# Side-chain changes in a minibinder against a bacterial DUF3592 domain-containing protein

Target sequence: MRLKNYIIIAVLIYGGVAGVRLGTPYIRNKIFSHEMGIQAHLMNYGTVIRARNRLLDSARGYKVPVNGDNLVVVKDEERGLIRVEAKYSMTVTVPFGLYSYTWYFHPVVLEKIPPKPQRSF

Starting binder sequence: QREYEEERAERIREMRRALYRVLRERAEFFGFFPGFGPPPAFFLRQIRDDIADFRDDVEAALQ

Here is the predicted structure of the unmutated complex.
Amino acid sequence: MRLKNYIIIAVLIYGGVAGVRLGTPYIRNKIFSHEMGIQAHLMNYGTVIRARNRLLDSARGYKVPVNGDNLVVVKDEERGLIRVEAKYSMTVTVPFGLYSYTWYFHPVVLEKIPPKPQRSF
Amino acid sequence: QREYEEERAERIREMRRALYRVLRERAEFFGFFPGFGPPPAFFLRQIRDDIADFRDDVEAALQ
């Protein structure tokens, strides 16, 4: 009777820890996607190179496997569009190695470049 | 002369509004710490970098 209660508690704790581990890449992708939006907006005032470097720094800080090979940062002034795009995967394993799952992410951020005001008379 | 100064002032106001938006959005994600959000040291460095980038952009606009 008491052993059964300890087993139930252990299963609940394991399930909670496993759930947190499996969900962590989703949260990291959401945070990195938000950073992509921030840097896309800031490209209206700064440079593409600075935005790209900030995103690579952020990927290291948030432990997201984004590098120069899978990150696209483009400011297309002719189309009036900024595009920030990444494609990557993250593999997570539950405690004791009983199960592994791979998340695939393809965040894309598009930001409009405001047209320059005209002041001719 | 006055039109150039008003355009520059409006651009600087846009940059300031952009900085405020960025800092607010970063603060909204801070609540995921300690297990899911950014590490505190990294979060503070991002804020420092945002402010430094804003200062650089304003300085460039004044030239």

All structures and binding outcomes here are computed predictions, not experimental measurements.

## Trial 1: A18S/F29M

In the binder's first helix, A18 rests on target Y45, and F29 on target I31 and H34. With A18S/F29M, predicted binding is improved, and this design becomes the current lead. S18 hydrogen-bonds to target H41, while M29 keeps both partners. The added hydroxyl or the more flexible methionine could be responsible.

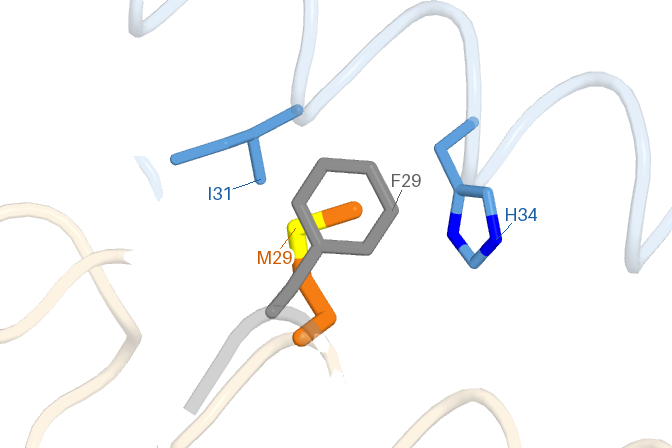
F29M beside target I31 and H34, with the old side chain gray, the new one orange and target residues blue. In every panel, a dashed line is a polar contact in that particular model; only those that persist from model to model count as bonds in the text.

## Trial 2: Y20L/M29L

Leucine replaces binder Y20, which has no stable target contact, and M29, which touches target I31 and H34. Predicted binding is essentially unchanged, so the current lead stays. L29 reaches only I31, suggesting that some loss of packing here is tolerated.

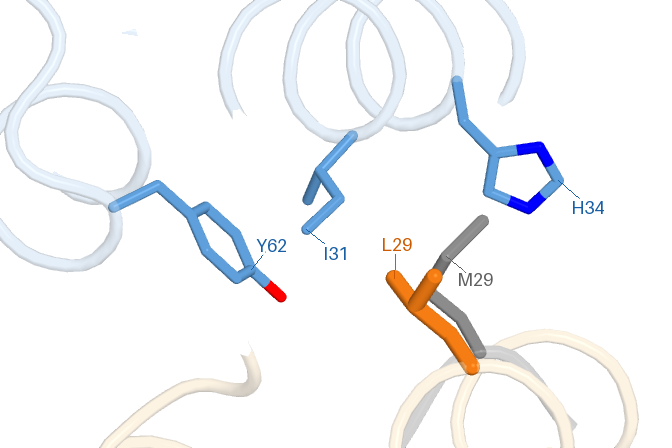
M29L with target I31, H34 and Y62.

## Trial 3: E14Q/F42S

Binder E14 grazes target Y45, while F42, in the second helix, lies against target D57, S58 and G61. E14Q/F42S is expected to be a weaker binder and is dropped. Q14 settles against Y45, but S42 loses contact and binder Q46 loses its hydrogen bond to target S58. Serine is probably too small to cover the surface left open by the target's glycine.

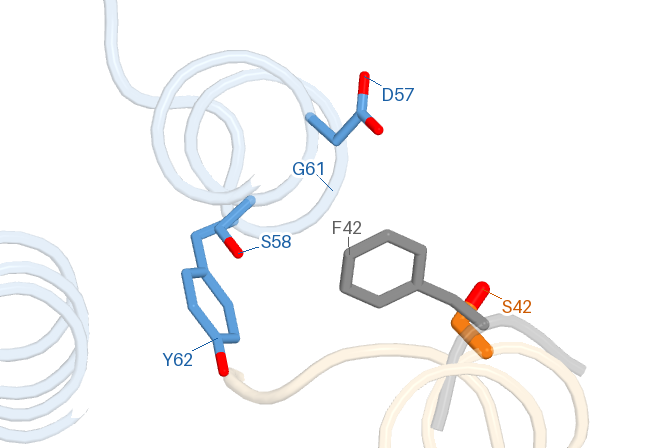
F42S with target D57, S58, G61 and Y62.

## Trial 4: E7L/Q46N

Binder E7 skims target P117, Q118 and R119, and Q46 hydrogen-bonds to target S58 and Y62. By the model, E7L/Q46N is less likely to bind, and it is not kept. L7 touches R119, N46 bonds only to Y62, and binder F36 leaves target T24 and I27. Asparagine, one methylene shorter, may be unable to bridge both hydroxyls.

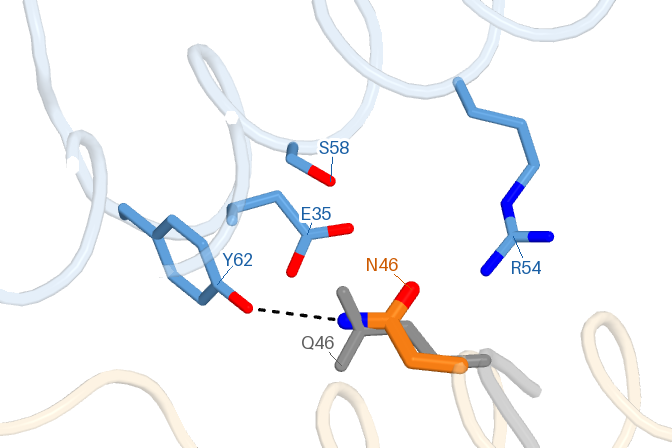
Q46N with target E35, R54, S58 and Y62.

## Trial 5: R26F/G37F

Phenylalanine replaces binder R26, salt-bridged to target E35, and loop residue G37, which brushes target Y62. Predicted binding is greatly reduced, and the current lead stands. The model finds no reliable placement for the variant. Losing the charge pair or crowding the loop could each explain this.

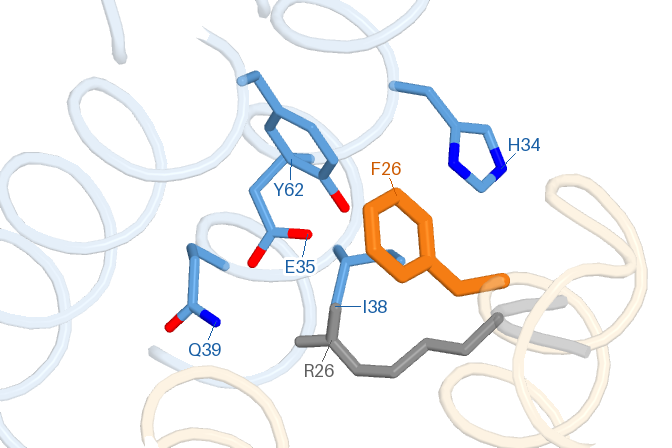
R26F, overlaid on the earlier design's pose, near target E35 and I38.

## Trial 6: S18A/P40L

S18A removes the binder hydroxyl bonded to target H41, and P40L alters a position with no lasting target contact. The variant is about as likely to bind, by the model, and is not adopted. A18 returns to target Y45. The H41 bond thus seems dispensable, hinting that F29M mattered more in trial 1, although P40L clouds the comparison.

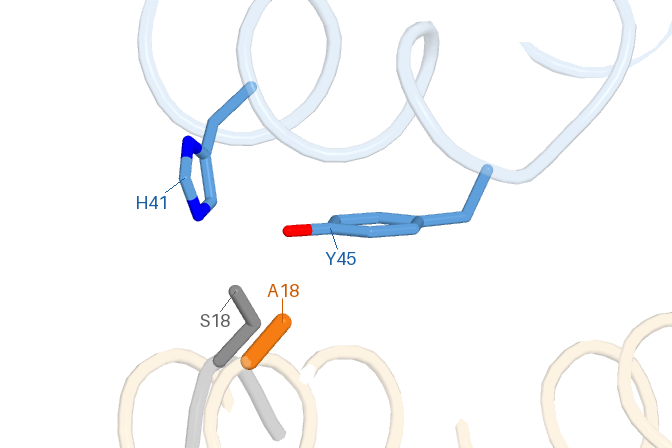
S18A with target H41 and Y45.

## Trial 7: F36L/D57S

Binder F36 lies on target T24 and I27, while binder D57 touches target Y45 and pairs with target R50. F36L/D57S is expected to be a much weaker binder and is discarded. L36 retains only I27, and S57 hydrogen-bonds to the Y45 backbone. New salt bridges from binder D50 and D56 to target R54 and R50 apparently cannot offset losing the ring, the charge or both.

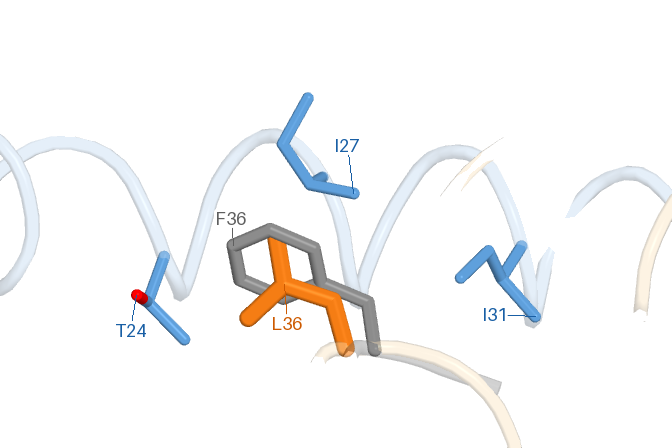
F36L with target T24, I27 and I31.

## Trial 8: Q1S/F33Y

Binder Q1 has no persistent partner, and loop residue F33 sits against target I27 and I31. Q1S/F33Y is expected to be a stronger binder and becomes the current lead. S1 remains free, Y33 touches I27, and binder E3 leaves target R119. These contacts do not explain the gain.

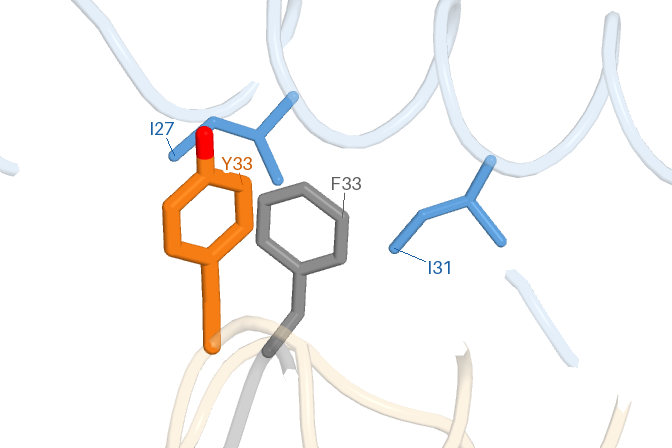
F33Y with target I27 and I31.

## Trial 9: M15K/M29F

Two binder methionines change: M15, against target Y45, and M29, against target I31 and H34. The model rates the variant far less likely to bind, so both are retained. No dependable complex emerges. Since the starting design accommodates F29, suspicion falls on the charged lysine at a hydrophobic contact, though that change is not isolated.

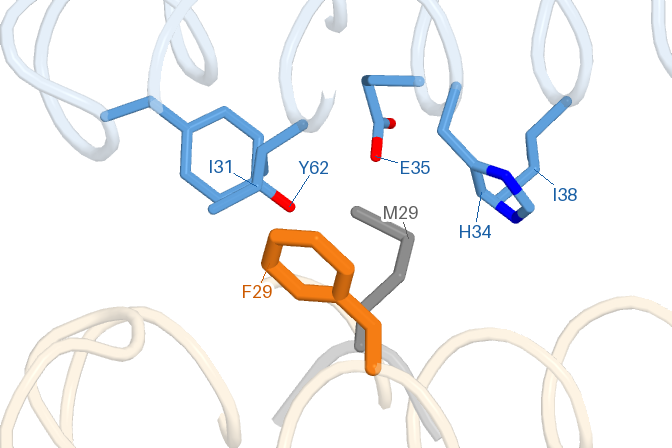
M29F, overlaid on the earlier design's pose, near target I31 and H34.

## Trial 10: V22S/M29H

Polar residues replace binder V22, nestled against target I38 and L42, and M29, on target I31 and H34. Predicted binding is sharply reduced, and neither change is kept. S22 touches only L42, and H29 hydrogen-bonds to H34 but leaves I31. Uncovering the two isoleucines probably costs more than the new bond returns.

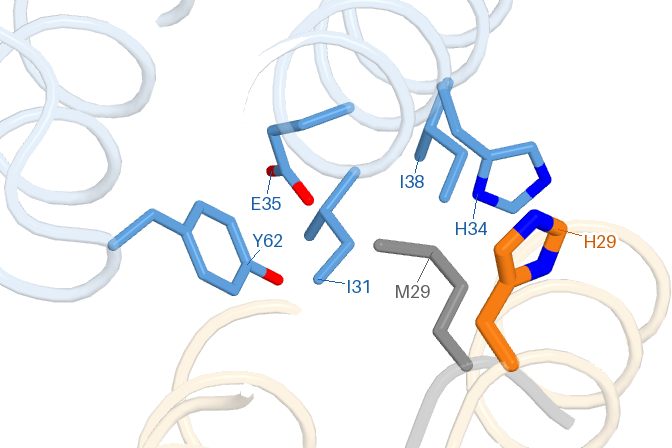
M29H with target I31, H34 and I38.

## Trial 11: E14D/V22I

E14D shortens a binder side chain at the edge of target Y45, and V22I enlarges one touching target I38 and L42. Predicted binding stays about level, leaving the current lead in place. Both residues keep their partners, consistent with position 22 accepting either branched hydrophobic side chain.

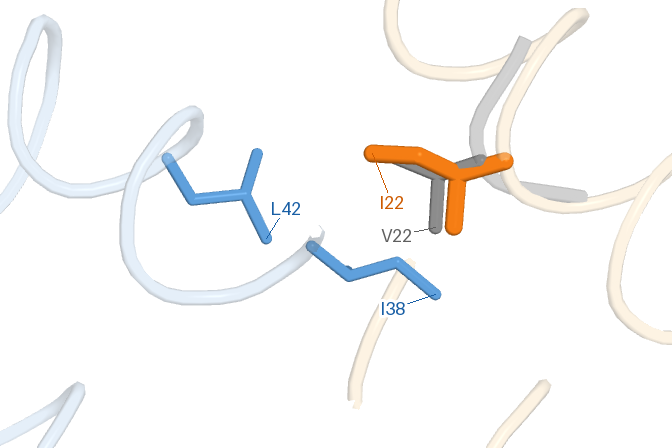
V22I with target I38 and L42.

## Trial 12: E14Q/R26K

Binder E14 lightly touches target Y45, while R26 pairs with target E35 and leans on target I38. E14Q/R26K is expected to be a far weaker binder and is set aside. Q14 remains peripheral. K26 keeps the salt bridge but loses I38 and sits near the positive target R54, whose bridge to binder D49 gives way to one with binder D50. Positive charge alone therefore seems insufficient at position 26.

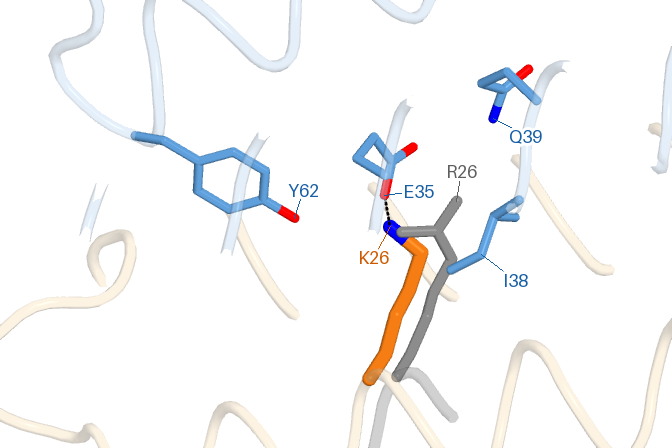
R26K with target E35, I38, Q39 and Y62.

## Trial 13: Y4D/F36Y

Binder Y4 has no regular target contact, and F36 covers target T24 and I27. Predicted binding is reduced by Y4D/F36Y, so the current lead holds. D4 gains a salt bridge to target R119, and Y36 keeps both partners. These contacts do not explain the decline, though a lost bridge between binder D49 and target R54 may contribute.

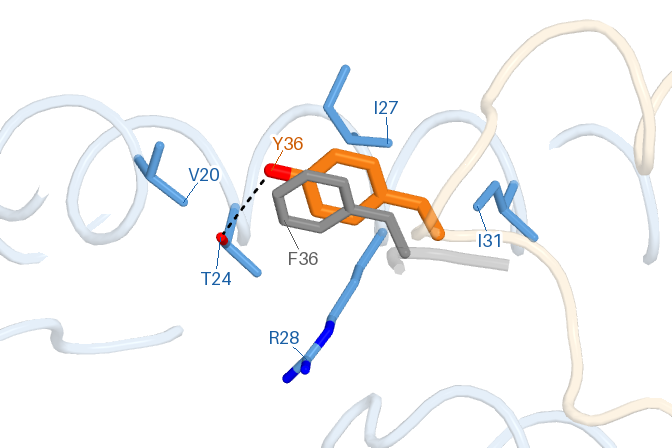
F36Y with target V20, T24 and I27.

## Trial 14: F32W/P38E

Binder F32 makes no sustained contact, whereas loop residue P38 rests on target Y62. The model finds F32W/P38E less likely to bind, and it is dropped. W32 gains no partner, E38 still touches Y62, and binder F42 leaves target D57. A carboxylate may suit this largely nonpolar spot poorly.

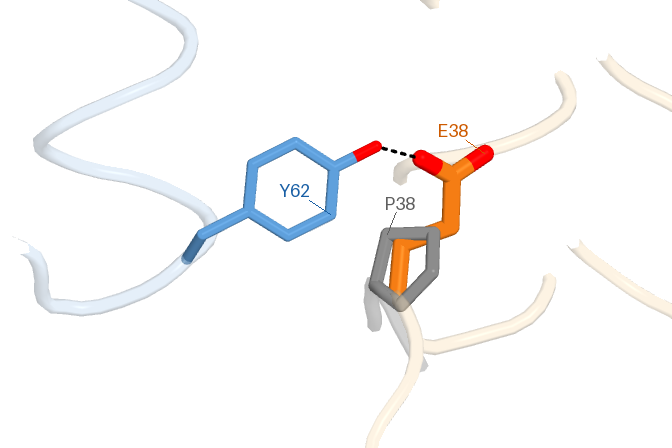
P38E with target Y62.

## Trial 15: G37T/P38L

Adjacent binder loop residues change: G37, with no firm contact, and P38, on target Y62. The variant is more likely to bind, by the model, and becomes the current lead. T37 meets target I27 and R28, while L38 only grazes target I31 and Y62. Binder Y33 gains target K30 and binder Q46 bonds to target E35, although binder M29, F36 and F42 lose some packing. The loop plausibly settles into a better fit, but neither change can be credited alone.

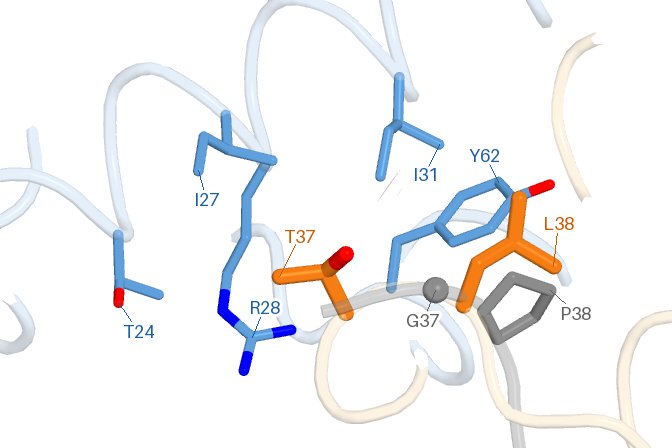
G37T/P38L with target I27, R28, I31 and Y62.

## Trial 16: Y33R/Q46N

Binder Y33 spans target I27, K30 and I31, and Q46 hydrogen-bonds to target E35, S58 and Y62. With Y33R/Q46N, predicted binding is greatly reduced, and the pair is rejected. The complex cannot be modelled with confidence. Arginine may be repelled by K30, compounding the shorter reach of asparagine.

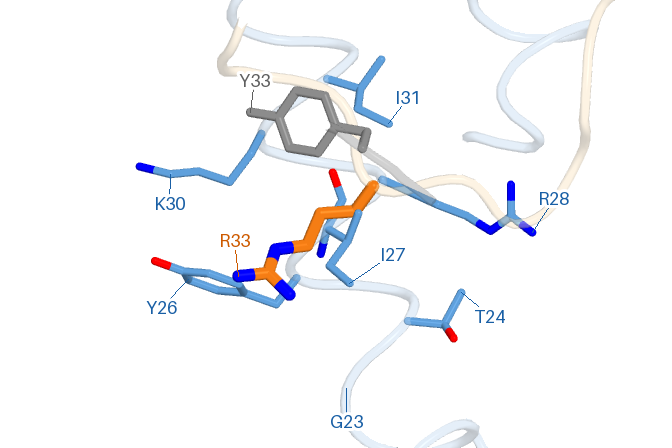
Y33R, overlaid on the earlier design's pose, near target I27, K30 and I31.

## Trial 17: F32K/F36Y

Binder F32 lacks a stable partner, and F36 now touches only target T24. F32K/F36Y leaves predicted binding roughly unchanged and is not carried forward. K32 stays free, and Y36 adds a hydrogen bond to T24. Tyrosine seems tolerated here, so the decline in trial 13 may reflect Y4D or the earlier loop.

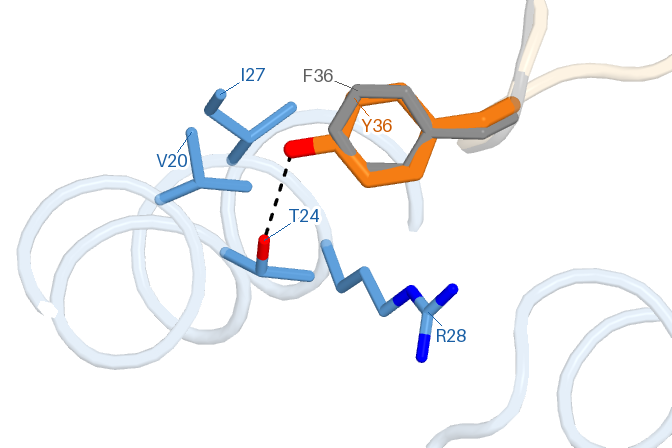
F36Y with target V20, T24, I27 and R28.

## Trial 18: Y33I/Q46V

Branched aliphatic residues replace binder Y33, on target I27, K30 and I31, and Q46, bonded to target E35, S58 and Y62. A much weaker binder is expected, and the current lead remains. No trustworthy bound arrangement results. Valine cannot make glutamine's side-chain hydrogen bonds, and isoleucine may cover less surface than the ring.

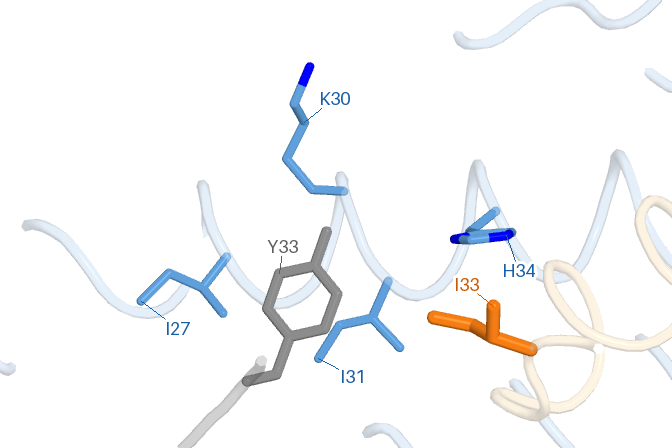
Y33I, overlaid on the earlier design's pose, near target I27, K30 and I31.

## Trial 19: R21D/F42P

Binder R21 just reaches target H41, and F42 lies across target S58, G61 and Y62. By the model, R21D/F42P is far less likely to bind, and it is not kept. The binder shifts: D21 has no partner, P42 misses S58, and binder S18 and F36 lose packing against target H41 and T24. Proline probably covers too little surface and may distort the second helix.

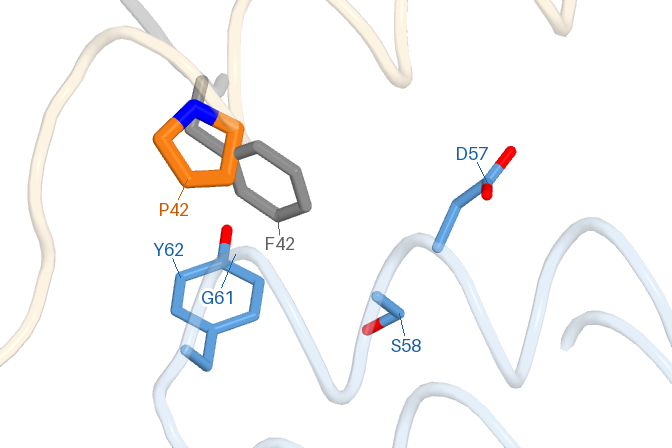
F42P with target D57, S58, G61 and Y62.

## Final design: Q1S/A18S/F29M/F33Y/G37T/P38L

The best design comes from trial 15 and includes the changes from trials 1 and 8. It is expected to be a much stronger binder than the start, and its interface is modelled with confidence.

Final binder sequence: SREYEEERAERIREMRRSLYRVLRERAEMFGFYPGFTLPPAFFLRQIRDDIADFRDDVEAALQ

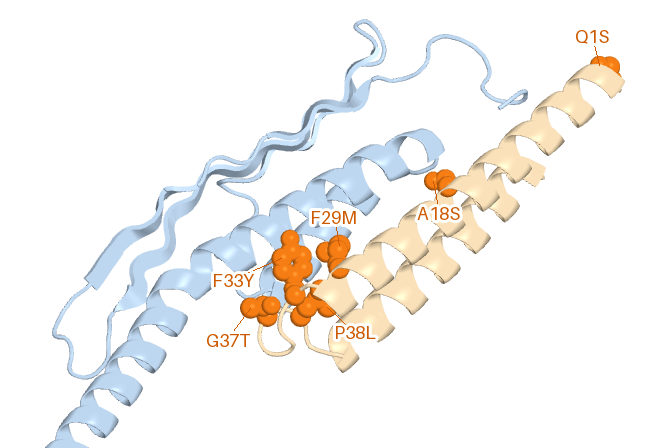
The final complex, with the target pale blue, the binder pale orange and side chains that differ from the start as orange spheres.

Along the binder's first helix, the predictions favor hydrophobic side chains: methionine at 15 against target Y45, valine or isoleucine at 22 against target I38 and L42, and methionine or leucine at 29 near target I31 and H34. Arginine at 26 supplies both a charge for target E35 and packing against I38. In the loop, they favor tyrosine at 33, an aromatic ring at 36 and the T37/L38 pair, facing the target helix from T24 to I31.

On the second helix, the favored pattern is F42 over target G61, Q46 bonding to target E35, S58 and Y62, and aspartates at 49, 53 and 57 facing target R50 and R54, although 49 and 53 are never varied.

Because the changes come in pairs, single-position preferences remain inferences. With that caution, the predictions argue against polar replacements at binder positions 15, 22 and 29, charges at 33 or 38, smaller side chains at 36, 42 or 46, and giving up R26 or D57. An extra hydrogen bond or salt bridge does not reliably improve predicted binding.